# A minibinder against an actinomycete HTH LuxR-type domain

The binder covered a largely helical patch on an HTH LuxR-type domain-containing protein from Actinomycetes, where exposed valine and leucine side chains lay between arginines and polar loops. All structures described here were computed rather than measured, as was every verdict on whether an edit strengthened, weakened or maintained binding.

Target sequence: MTATNSPASRQRPASGWHSLTRAELRVARLVATGLTNRAVAERLVVSPHTVDTHLRRVYAKLSVHSRVQLVRHALQHETAED

Starting binder: MTKEELYEETLRMYEVAARKGRSLRRFAPVARILAVLMRKDFGLTPEEISRILTRAFRRVQEIVRAGRLWEDN

A model of the two together, with the target as the first chain:
């Protein structure tokens, strides 16, 4: 069904949880634990602007409009090693 | 998001927690995060938040008791 394990297809999913970069994933997971954008910025030692930029990209890739929806995605993938 | 959509998202998260957890105690961390976000991002009052969370919790308990994850019954 999927394009299988073709490296090109698997290496760059266009959307969804597995399309998140390492930086985006770190932001998404911290937001999902209840941290504010400010707290995330402090934890990752980056500016709040950087967190906002990552979060906007996460929203686009997951097709969500709110942090509530983001938390659901993170919860669904919580048992993954990522 | 509307309040109804927030309820639906809450219910979906509670269903995930129920499937993963051996205990309903897994609901508290999810509810805590949701309450913060409902207030900060949507401006809901504590009463509105409590209503949404309680409704979703009651619904998931019904689903768990029935052994069903959907309403094809």

Two binder helices met this surface. From helix 1, Leu6, Met13 and Val16 lay along the strip formed by target Val68, Val71 and Leu75, while Glu9 paired with target Arg72. Helix 2 added nonpolar contacts through Val30, Ile33, Leu34 and Leu37, and its Asp41 paired with target Arg67.

All edits were in the binder. Each mutant was built on and compared with the template, meaning the best design up to that point, initially the starting binder.

## The nonpolar strip and its flanking arginines

With p.Lys20Trp + p.Ile33Gln included, the binder was predicted to underperform the template by a wide margin. Binder Lys20 had hydrogen-bonded to the backbone of target Leu75, and Ile33 had rested against target Thr33, Gly34 and Val71. The mutant could not be placed reliably on the target, and either edit could have been responsible.

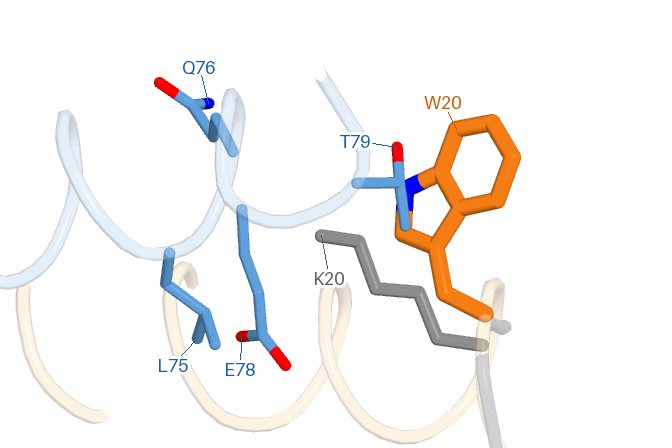
The p.Lys20Trp edit laid onto the template's pose, with the old side chain gray, the new one orange, and target Leu75, Gln76, Glu78 and Thr79 blue. Each close-up shows one of several predicted models, with close polar atoms joined by dashes; some don't hold up in repeat predictions, and the text doesn't count them.

The p.Leu37Glu + p.Lys40Glu mutant was expected to bind far less strongly. Binder Leu37 had covered target Arg67 and Val68, whereas Lys40 had only grazed target Thr36 and Arg67. No dependable complex emerged. Acids might seem suited to an arginine's surroundings, but burying a charge in place of leucine plausibly cost more than any pairing returned.

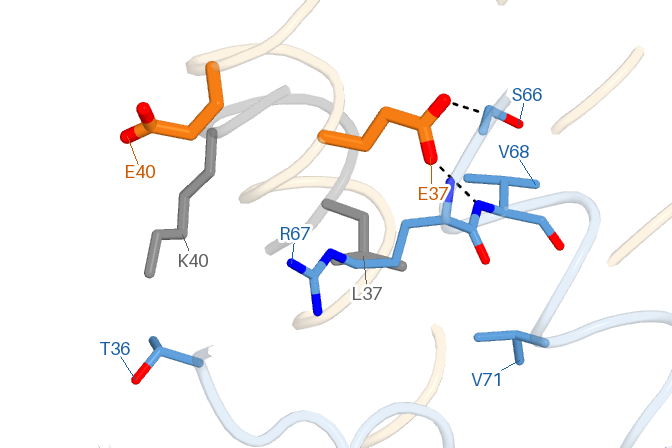
The p.Leu37Glu and p.Lys40Glu edits beside target Thr36, Arg67, Val68 and Val71.

In silico, the affinity of p.Lys20Leu + p.Leu37Tyr declined steeply relative to the template, and its binding geometry was uncertain. Leucine could not supply the side-chain hydrogen bond to target Leu75, and tyrosine may have been too bulky against target Arg67 and Val68. The two effects were not separated.

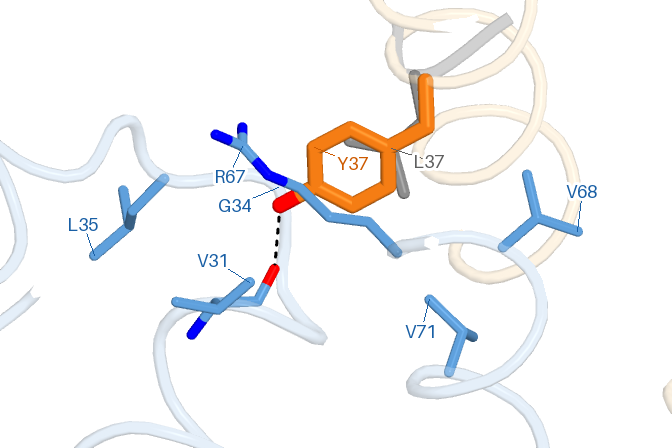
The p.Leu37Tyr edit among target Val31, Gly34, Arg67, Val68 and Val71.

A binder carrying p.Met13Phe + p.Leu34Phe was predicted to fall far short of the template. Binder Met13 had spanned target Val68, Val71, Arg72 and Leu75, with Leu34 also touching target Val68. Two rigid rings may have crowded the middle of the interface, although there was no trustworthy pose to confirm it.

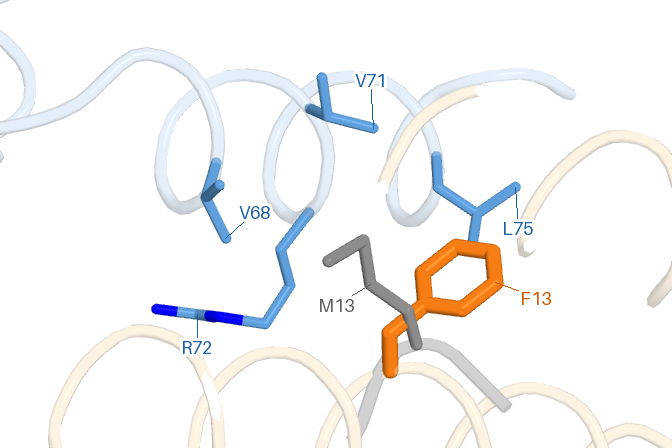
The p.Met13Phe edit laid onto the template's pose, with target Val68, Val71, Arg72 and Leu75.

The p.Asp41Asn mutant probably bound much less strongly, according to the prediction, and had no well-defined placement. Asparagine is nearly the size of aspartate but lacks its charge, which suggested that the salt bridge to target Arg67 was an important anchor.

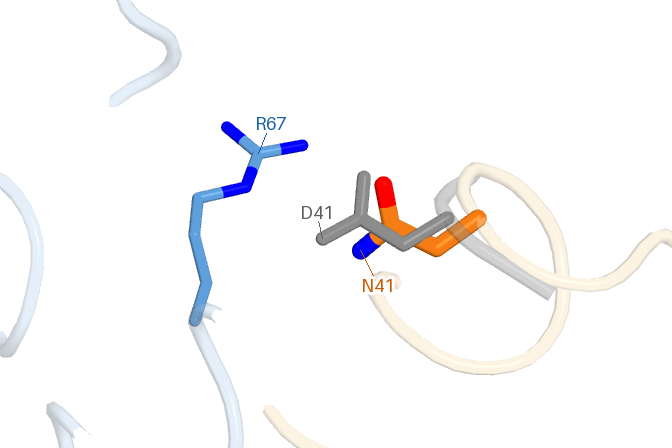
The p.Asp41Asn edit overlaid on the template's pose next to target Arg67.

Computed affinity declined for p.Arg26Asn + p.Ile33Thr. Binder position 26 had no consistent contact before or after. The smaller Thr33 of the binder still reached target Val71 but let go of target Thr33 and Gly34, a loss that may have outweighed a new contact between binder Phe42 and target Val68.

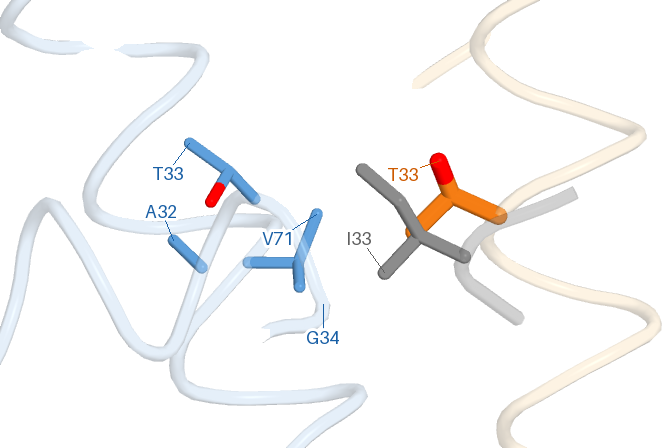
The p.Ile33Thr edit with target Ala32, Thr33, Gly34 and Val71.

With p.Glu9Arg in place, the binder was expected to trail the template badly. Binder Glu9 had lain against target Val68 and Gln69 and formed a salt bridge with target Arg72. The mutant gave no credible pose, presumably because the reversed charge turned that attraction into repulsion.

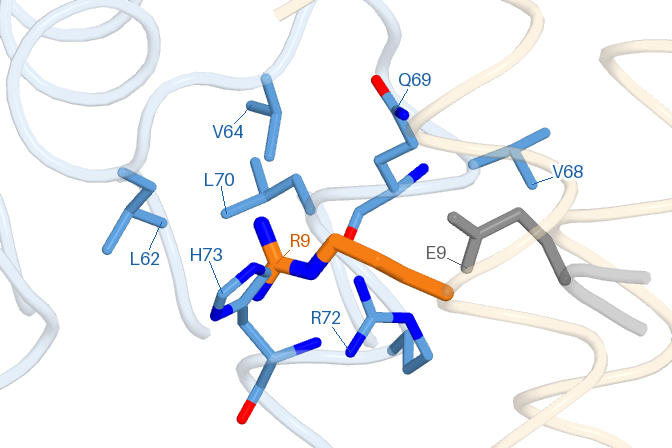
The p.Glu9Arg edit laid onto the template's pose near target Val68, Gln69, Arg72 and His73.

The p.Met13Ile mutant was predicted to bind far more strongly, and it became the template. Binder Ile13 touched target Val71 and Arg72, a narrower footprint than methionine's, and binder Leu34 took over the contact with target Val71 from binder Ile33. A compact, branched side chain has less flexibility to lose on binding and may have seated the helices more snugly.

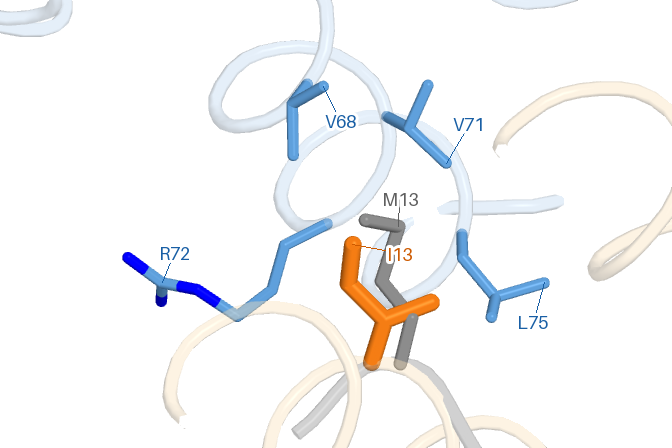
The p.Met13Ile edit facing target Val68, Val71, Arg72 and Leu75.

## Helix 2 and the target loops

In silico, the affinity of p.Tyr14Phe + p.Lys40Arg improved over the template, and both edits were carried forward. Binder position 14 made no lasting contact in either form. Where lysine had merely brushed the surface, Arg40 hydrogen-bonded to the backbone of target Gly34 and leaned on target Thr36, despite the nearby positive charge of target Arg67. Those contacts offered a plausible explanation, though neither edit was tested alone.

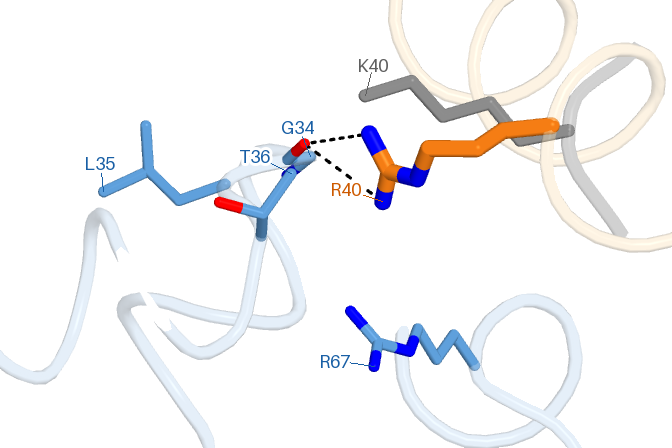
The p.Lys40Arg edit beside target Gly34, Leu35, Thr36 and Arg67.

When p.Arg26Lys + p.Ile33Phe was included, the binder was predicted to do far worse than the template. Binder Arg26 had by now formed a salt bridge with target Glu78, which Lys26 did not keep. Binder Phe33 traded target Thr33 for target Val31, Gly34 and Val71. Meanwhile binder Leu34 shifted from target Val71 to Val68, and binder Arg40 lost its hold on the loop, as though the ring had displaced helix 2.

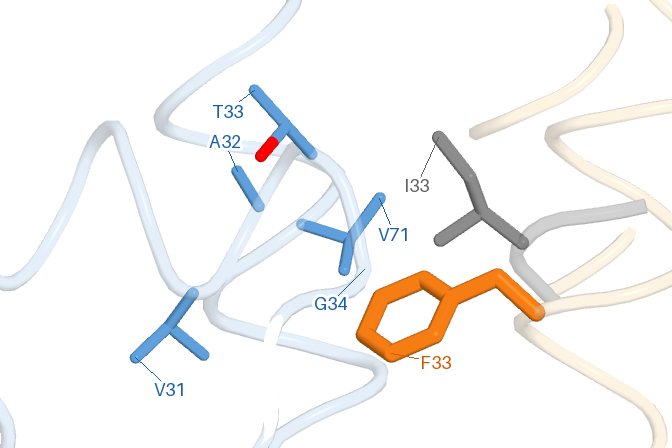
The p.Ile33Phe edit among target Val31, Ala32, Thr33, Gly34 and Val71.

The p.Phe14Tyr + p.Pro29Glu mutant was expected to bind more strongly and became the template, restoring the original tyrosine. Neither position steadily touched the target, but binder Arg22 gained a salt bridge with target Glu78. Replacing a proline may have regularized helix 2 and repositioned the preceding loop, although the contacts did not establish which edit mattered.

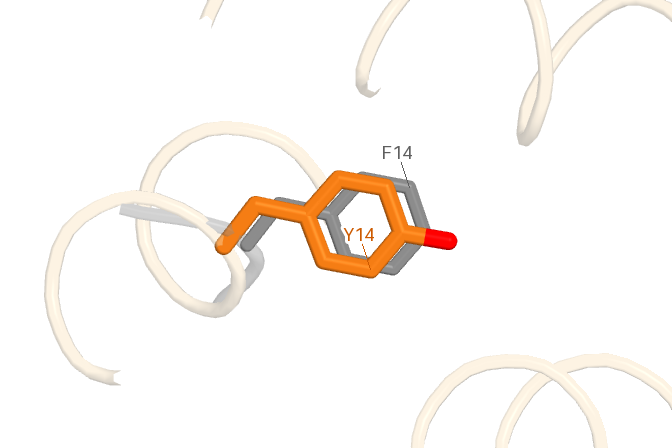
The p.Phe14Tyr edit, with no target residue near enough to be drawn.

The computed affinity of p.Asp41Glu was on par with the template, which kept aspartate. In place of the salt bridge, binder Glu41 lay against target Ser66 and Arg67 and hydrogen-bonded to the latter's backbone. The longer acid apparently compensated through different contacts, as the neutral asparagine had failed to do.

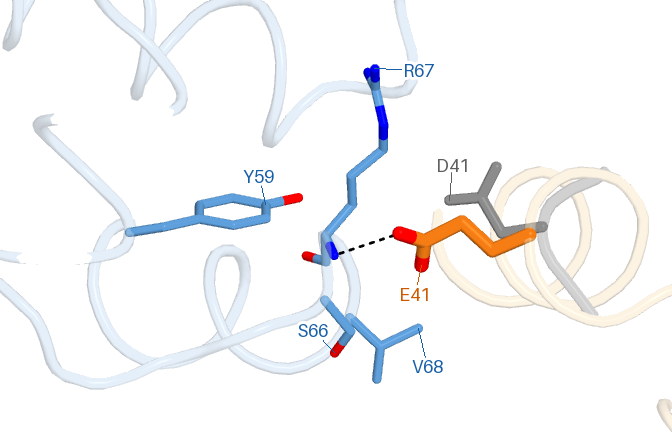
The p.Asp41Glu edit with target Tyr59, Ser66, Arg67 and Val68.

With p.Ile33Lys + p.Leu37Tyr, the binder was predicted to lag far behind the template. Binder Lys33 still met target Thr33, while Tyr37 kept target Arg67, exchanged target Val68 for Val71 and hydrogen-bonded to the backbone of target Val31. Binder Leu34 and Phe42 picked up contacts, but binder Arg22 lost target Glu78 and binder Arg40 lost target Gly34 and Thr36. Both mutants containing Tyr37 fared very poorly, hinting at a size limit, though each carried another edit.

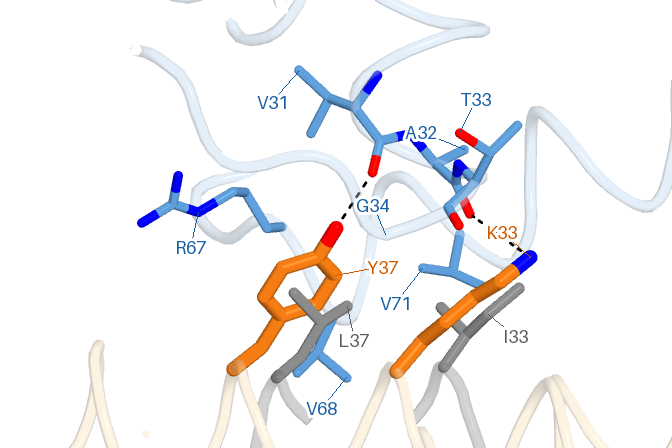
The p.Leu37Tyr and p.Ile33Lys edits near target Val31, Thr33, Arg67, Val68 and Val71.

## The rim, the center and the outer face

The p.Ala17Leu + p.Arg26Lys mutant was modelled as binding about as strongly as the template and was not adopted. Binder Leu17 settled against target Leu75, which alanine had hardly reached, and Lys26 preserved the bridge to target Glu78. Binder Val30 also met target Leu75, and binder Lys20 hydrogen-bonded to the backbone of target Glu78. These added contacts brought no evident benefit.

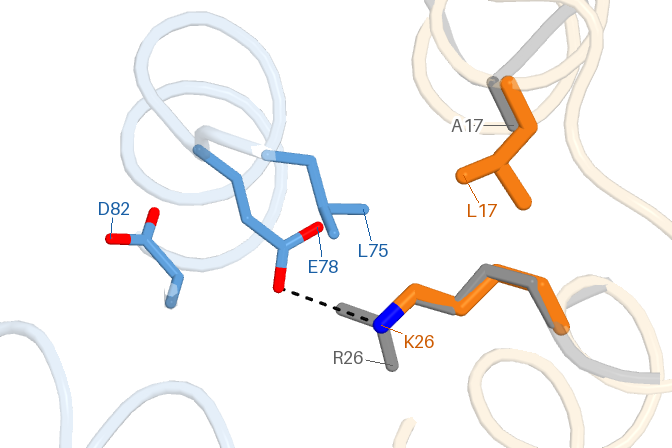
The p.Arg26Lys and p.Ala17Leu edits with target Leu75, Glu78 and Asp82.

In silico, the affinity of p.Met1Asn + p.Phe42Leu fell below the template's. Binder Asn1 gave up methionine's contact with target Gln69. Binder Phe42 had skimmed target Ser66 and Val68, and leucine skimmed only the valine. Binder Glu9 also stopped packing against target Arg72, so several small losses may have added up.

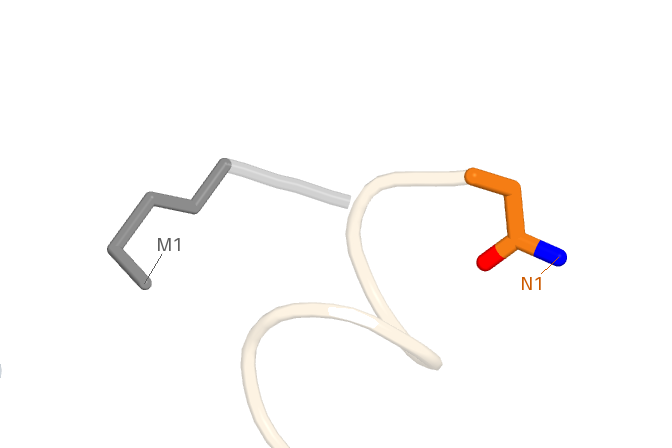
The p.Met1Asn edit, with the old binder laid onto the new pose and no target residue close enough to draw.

With p.Arg26Lys alone, the binder was predicted to track the template closely, and arginine was retained. Either base formed the salt bridge with target Glu78. This pointed to Phe33 as the likelier problem in p.Arg26Lys + p.Ile33Phe, although that mutant came from an earlier template.

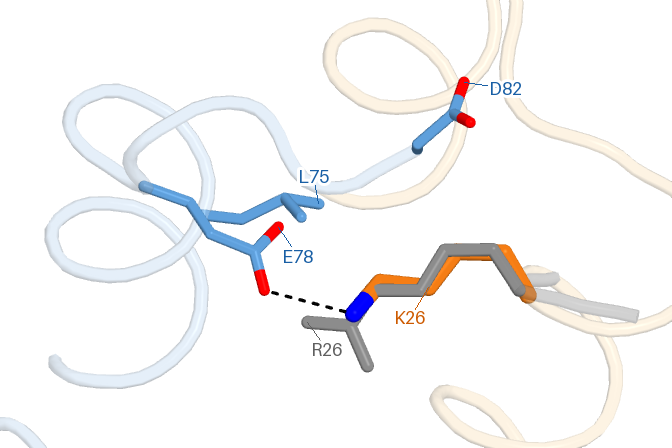
The p.Arg26Lys edit near target Leu75, Glu78 and Asp82.

The p.Leu34Asn mutant was expected to bind far less strongly. Binder Leu34 had sat against target Val71, and with asparagine no convincing complex was found. A polar amide was probably a poor match for this nonpolar surface, which offered little to replace its hydrogen bonds with water.

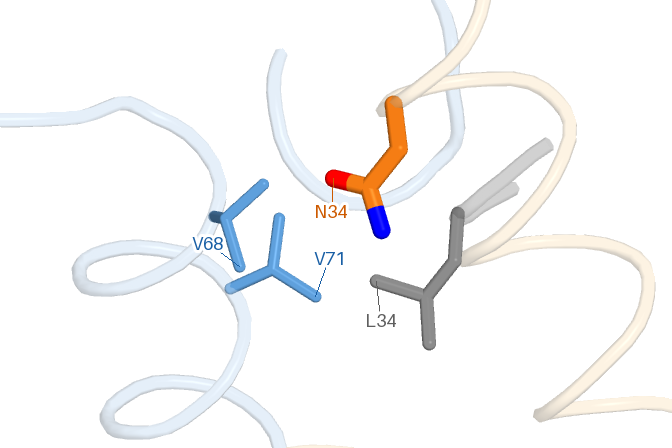
The p.Leu34Asn edit with target Val68 and Val71.

The computed affinity of p.Glu15Lys was about level with the template's, and the edit was not kept. Neither side chain engaged the target consistently, which likely explained why a charge reversal was tolerated here but not at binder position 9.

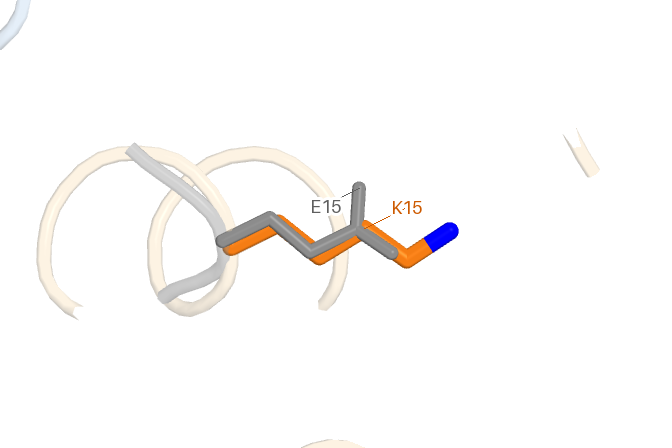
The p.Glu15Lys edit, with no target residue within drawing range.

## The whole interface

The best design carried p.Met13Ile + p.Pro29Glu + p.Lys40Arg. It was predicted to bind far better than the starting binder, and its interface was modelled with confidence.

Final binder: MTKEELYEETLRIYEVAARKGRSLRRFAEVARILAVLMRRDFGLTPEEISRILTRAFRRVQEIVRAGRLWEDN

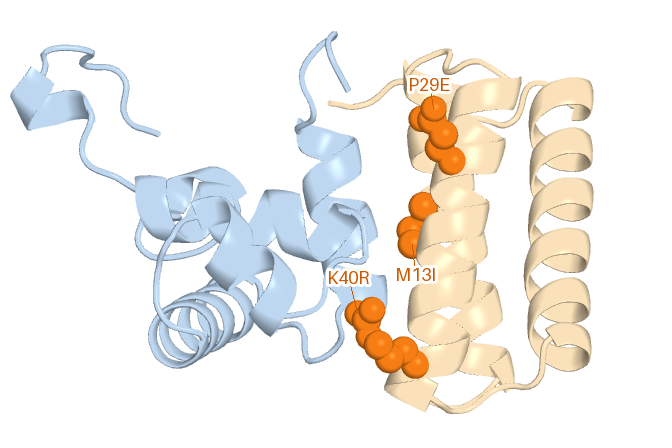
The final complex, with the target pale blue, the binder pale orange and the side chains that differ from the start as orange spheres.

The predictions favored a center of medium-sized aliphatic side chains, with binder Ile13, Leu34 and Leu37 over target Val68 and Val71 and binder Ile33 against target Thr33. Isoleucine at position 13 was the one gain isolated by a single edit. Binder Leu6 and Val16 extended this surface but were never varied.

Around that center, the favored designs answered the target's charges, with glutamate at binder position 9 for target Arg72 and either acid at position 41 beside target Arg67. Target Glu78 was met by binder Arg22 and by arginine or lysine at position 26. Binder Arg40, reaching the backbone of target Gly34, and glutamate in place of binder Pro29 were also favored, each as part of a paired edit.

The predictions argued against reversing the charge at binder position 9, neutralizing position 41 or making position 34 polar. Less directly, paired edits counted against aromatic rings at positions 13, 33, 34 and 37, polar or charged replacements at 33 and 37, and hydrophobic replacements for binder Lys20. Extra contact near target Leu75 earned no clear predicted gain, so a close-fitting center with its polar anchors intact appeared to matter more than a larger footprint.